The binder covers a face of the target, a GAF domain-containing protein from unclassified Euryarchaeota, formed mainly by two helices. Aromatic and aliphatic side chains run along its middle, with charged residues and loops at the edges. Nothing is measured in a lab: both the structures and the effects of substitutions are computed.

Target sequence: MRNMFKKEEILPVVEAGDVARKLKLDYARGVKDQHEKAVEGTNELWERILQPDVEIKTLAKDACEFICKRFSIASTGIALRSSADFKYRYEAVAGLSDEIVAGFMKLSYTRDELLNSSTYKSHEVSKYSRIFLGEEHPYAAGEEFSYSHPGLMGMKRRSLTDSLEADYIDTFILDAAGEIAGYIEISGTRLRKIPDTTTIKWVELIAFMFGAALRLRHHS

Starting binder, a 68-residue minibinder: SELKKLIKEFKDTFKALLQELANFLSSNDDDDDDDDDDDDQLDKRFDKLKRVIALFQKALPAIRRRER

The binder lays two helices on this face. Helix 1 follows the target from L50 to K32, and helix 2 follows it from T198 to H218.

## Candidate 1: L25M

The model suggests that L25M leaves affinity for the target higher than before. Near the end of helix 1, methionine rests against target H35, as leucine did. Its flexible chain may fit this edge better, though the contacts show no clear cause. L25M is carried forward.

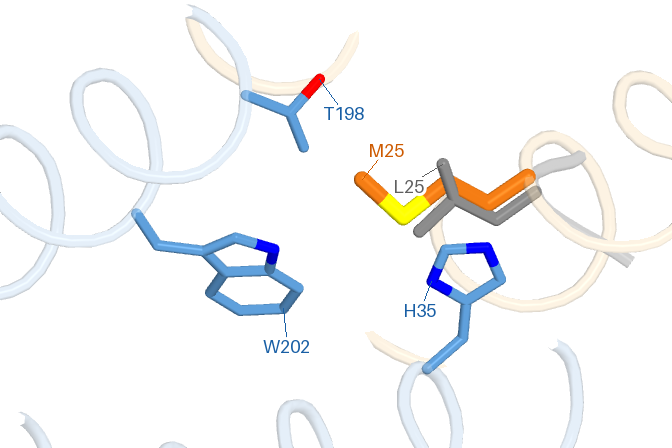
L25M near target H35, T198 and W202, with the old side chain gray, the new one orange and target residues blue. The close-ups each come from a single predicted structure, whose polar contacts are dashed; a bond that most other predictions lack is treated as absent in the text.

## Candidate 2: I7Y + F14Y + I53F

When I7Y + F14Y + I53F is introduced, the predicted complex is much weaker than with L25M alone. Y7 adds target L216, F53 adds L205 and A212, and Y14 hydrogen-bonds to T42 but leaves L205. Binder K15, L18 and A22 each lose a contact, so the extra bulk may unseat helix 1.

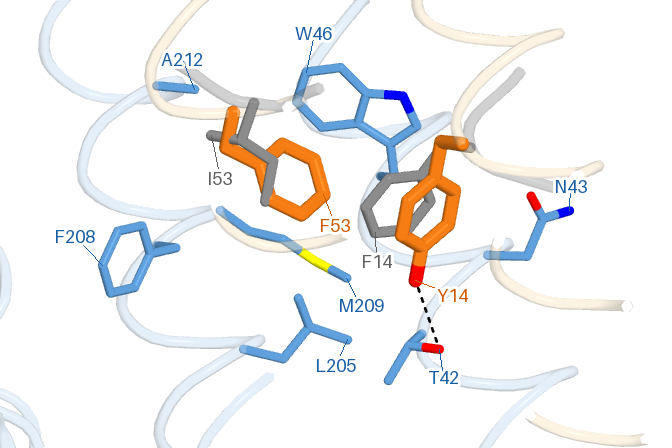
I53F and F14Y among target T42, W46, F208 and M209.

## Candidate 3: F10Y + L18W + K50R

For mutant F10Y + L18W + K50R, predicted binding is diminished. Y10 only grazes target W46, as F10 did. W18 trades target W202 for W46, L205 and M209, apparently crowding binder F14 off the last two. R50 stays on target F208 but lacks the lysine's salt bridge to E204.

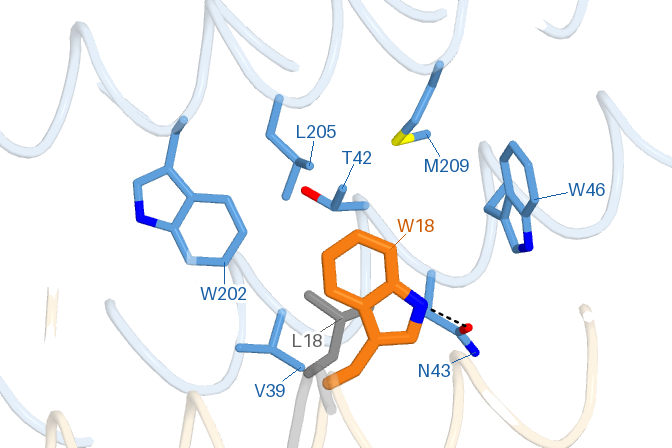
L18W among target N43, W46, W202 and M209.

## Candidate 4: K11N + F46W + K50I

Introduced into the binder, K11N + F46W + K50I gives a lower predicted affinity. N11 leaves target E47, which pairs with binder K15 instead. The tryptophan at 46 finds no partners beyond the phenylalanine's. Uncharged I50 cannot bridge to target E204, one plausible cost alongside lost packing on helix 1.

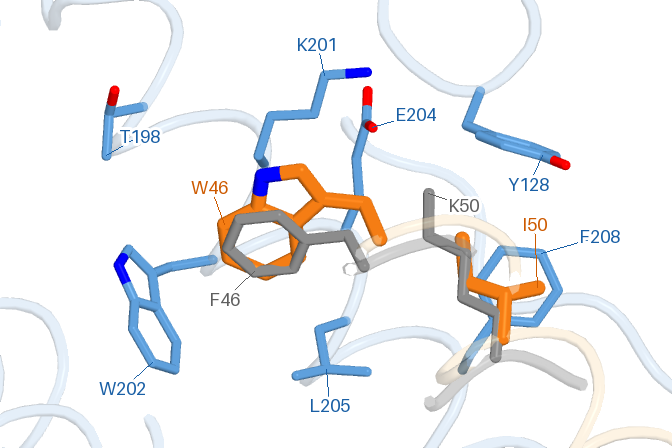
F46W and K50I near target W202, E204, L205 and F208.

## Candidate 5: F46D + K50L + R68N

With F46D + K50L + R68N in place, predicted binding is far weaker than for the best design so far. The binder has no reliable placement, so new contacts cannot be read. Aspartate replaces a ring that covered target W202 and L205, and leucine removes the charge facing E204; either could hurt. Binder R68 had no lasting contact to lose.

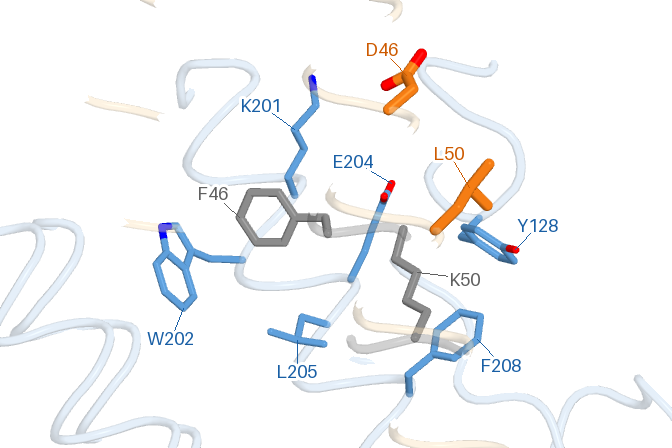
F46D and K50L laid onto the earlier design's pose, near target W202, E204 and L205.

## Candidate 6: F14Y + D29E + L42A

The model suggests that F14Y + D29E + L42A leaves affinity far lower. As in candidate 2, Y14 loses target L205, hinting that a hydroxyl fits this nonpolar spot poorly. However, E29 also drops the aspartate's hydrogen bond to target H35, and A42 gives up faint contacts with T198 and K201.

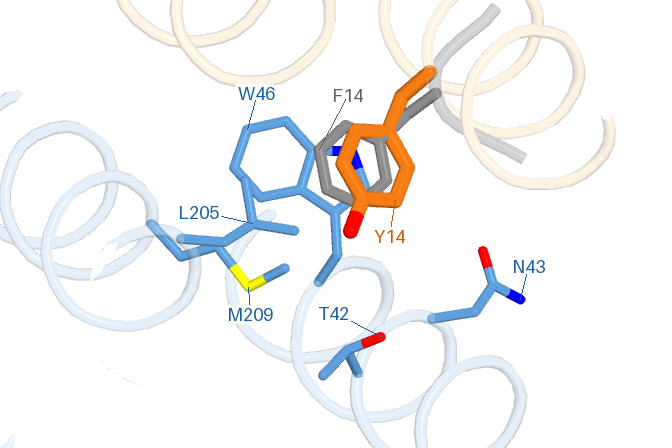
F14Y beside target W46, L205 and M209.

## Candidate 7: F14A + L21I + L49F

When F14A + L21I + L49F is introduced, the modelled complex is much weaker. Binder I21 and F49 keep their respective partners, target W202 and L205. A14 still touches target W46 but is too short for L205 and M209, so a gap in the central packing is the likeliest explanation.

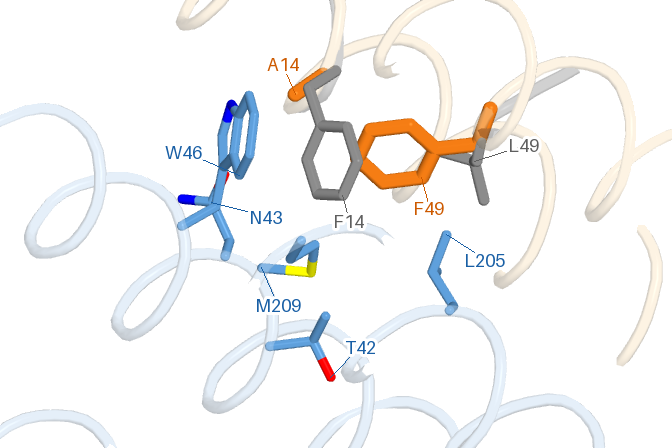
F14A and L49F near target W46, L205 and M209.

## Candidate 8: F14W + K50E + I53K

Mutant F14W + K50E + I53K has sharply diminished predicted binding, and its position on the target is uncertain. Judging from the earlier structure, K53 would bring a charge against target W46, F208 and M209, E50 would face the like-charged E204, and W14 might overfill its site.

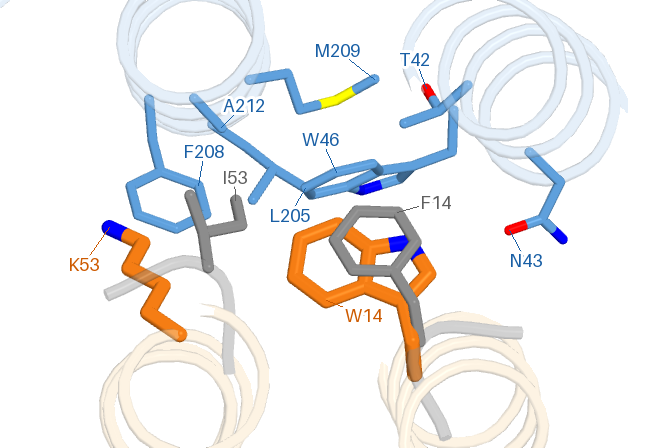
F14W and I53K with target W46, L205, F208 and M209.

## Candidate 9: D43Y + I53M + Q57N

Introduced into the binder, D43Y + I53M + Q57N gives a severely compromised predicted affinity. Y43 lies against target K201 without the aspartate's salt bridge. M53 keeps the isoleucine's partners, and N57 retains target A212 and R215, adding a backbone hydrogen bond. These modest differences do not explain so large a drop.

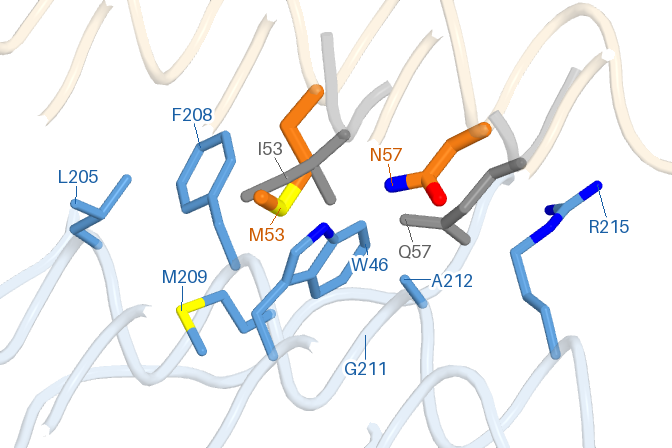
I53M and Q57N near target W46, F208, A212 and R215.

## Candidate 10: I7K

With I7K in place, binding is predicted to be far weaker than for the best design so far, still L25M. Isoleucine sat against target L50, whereas lysine finds no stable partner. Binder F14, K15 and D29 also lose contacts, suggesting that in this design helix 1 depends on that nonpolar anchor.

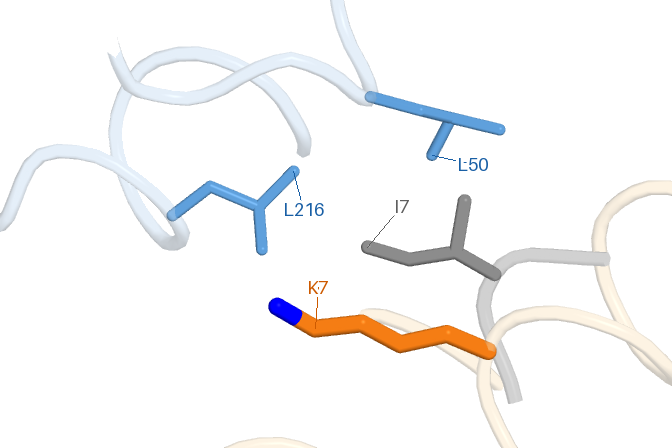
I7K beside target L50 and L216.

## Candidate 11: S26V + D43S + L60V

The model suggests that S26V + D43S + L60V leaves affinity about where it was. V26 keeps target K32, and the shorter V60 keeps L216 while losing R215. S43 cannot form a salt bridge to target K201, but binder D39 takes over, perhaps compensating. These substitutions are not kept.

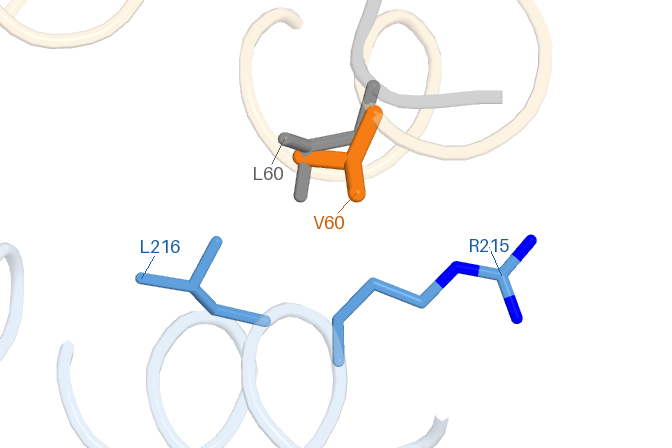
L60V beside target R215 and L216.

## Candidate 12: L21G + M25R + F56I

When L21G + M25R + F56I is introduced, the predicted complex is much weaker. G21 loses target W202, R25 leaves H35, and I56 touches W46 instead of L50, A212 and L216. The binder shifts, and its F14 comes off target W46. Removing nonpolar support at both ends probably lets it slide.

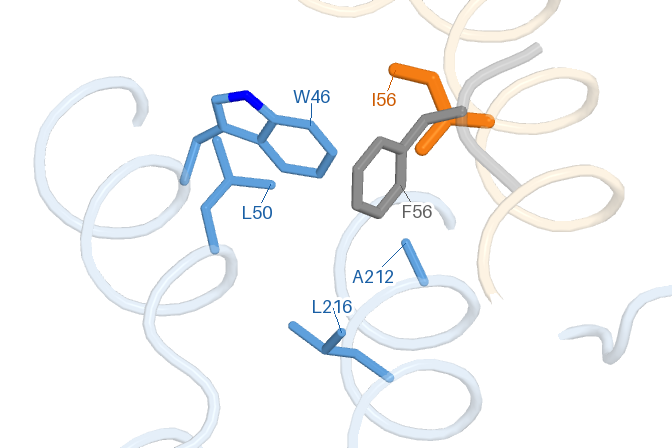
F56I among target W46, L50, A212 and L216.

## Candidate 13: A22L + A54R + R64Q

For mutant A22L + A54R + R64Q, predicted binding is enhanced. L22 reaches past target V39 to H35 and E36. Where alanine made no lasting contact, R54 lies against target F208 and hydrogen-bonds to the loop backbone at D175 and A176. Q64 keeps the arginine's bond to the target L216 backbone and adds bonds to R215 and H218, while removing a positive charge near R215. Any of these may help, and all three are carried forward.

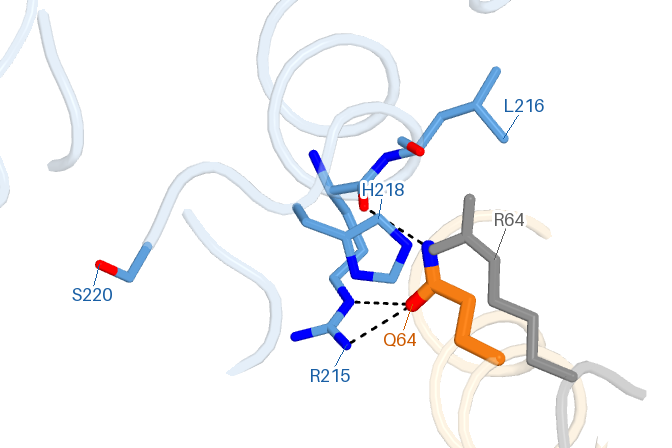
R64Q beside target R215, L216 and H218.

## Candidate 14: S26E + I53E + P61V

Introduced into the new best design so far, S26E + I53E + P61V gives a far lower predicted affinity and no dependable placement. Binder S26 only brushed target K32, and P61 touched R215. I53 sat against target W46, F208 and M209, so burying a carboxylate there is the chief suspect.

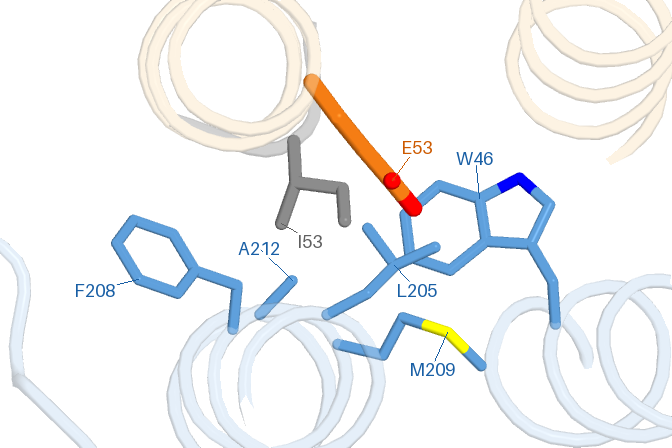
I53E laid onto the earlier design's pose, near target W46, F208 and M209.

## Candidate 15: I7K

With I7K in place, predicted binding is about the same as for the best design so far. Unlike in candidate 10, lysine stays against target L50 and hydrogen-bonds to its backbone. The contacts gained in candidate 13 may steady the binder enough to tolerate it. I7K is not kept.

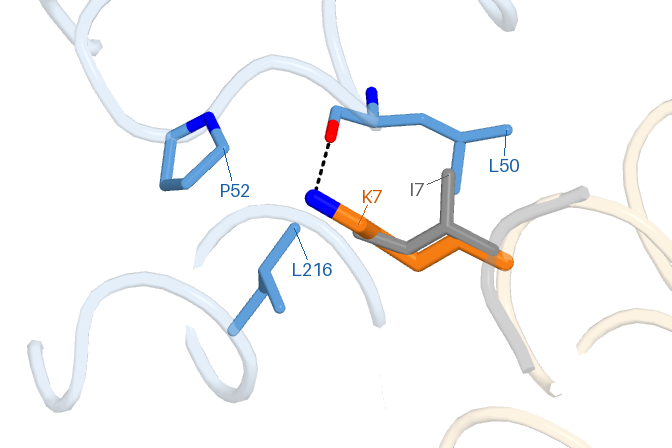
I7K near target L50, P52 and L216.

## What the target wants

The best design overall is candidate 13, L25M + A22L + A54R + R64Q, with a confidently modelled interface and predicted binding far stronger than at the start.

Final sequence: SELKKLIKEFKDTFKALLQELLNFMSSNDDDDDDDDDDDDQLDKRFDKLKRVIRLFQKALPAIQRRER

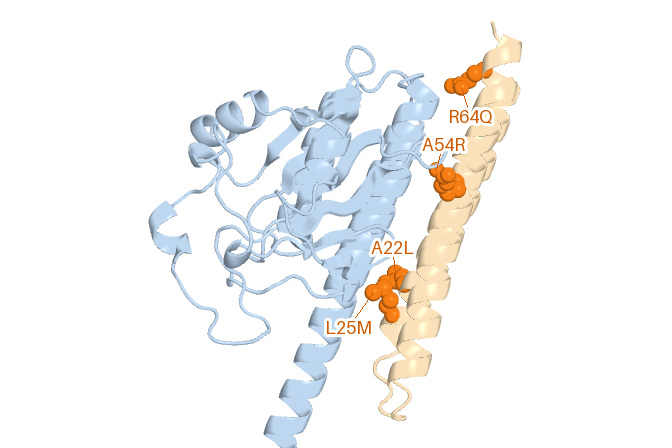
The final complex, with the target pale blue, the binder pale orange and side chains that differ from the start as orange spheres.

The predictions favor a nonpolar center: binder F14 and I53 on target W46 and M209, flanked by L18, L21 and F46 on W202, L49 on L205, and F56 on L50. Every candidate altering binder position 14 or 53 fares far worse, though always with other substitutions present.

At the edges, they favor lysine at binder 50 facing target E204, an acid within reach of K201, and methionine at 25 against H35. Leucine at 22, arginine at 54 and glutamine at 64 are favored as a set, extending packing and hydrogen bonds to the target's backbone. Isoleucine is the safer choice at binder 7, where tolerance of lysine depends on the rest of the design.

The predictions argue against charges at binder 46 or 53, against shrinking the central side chains, and against enlarging them merely to gain contacts.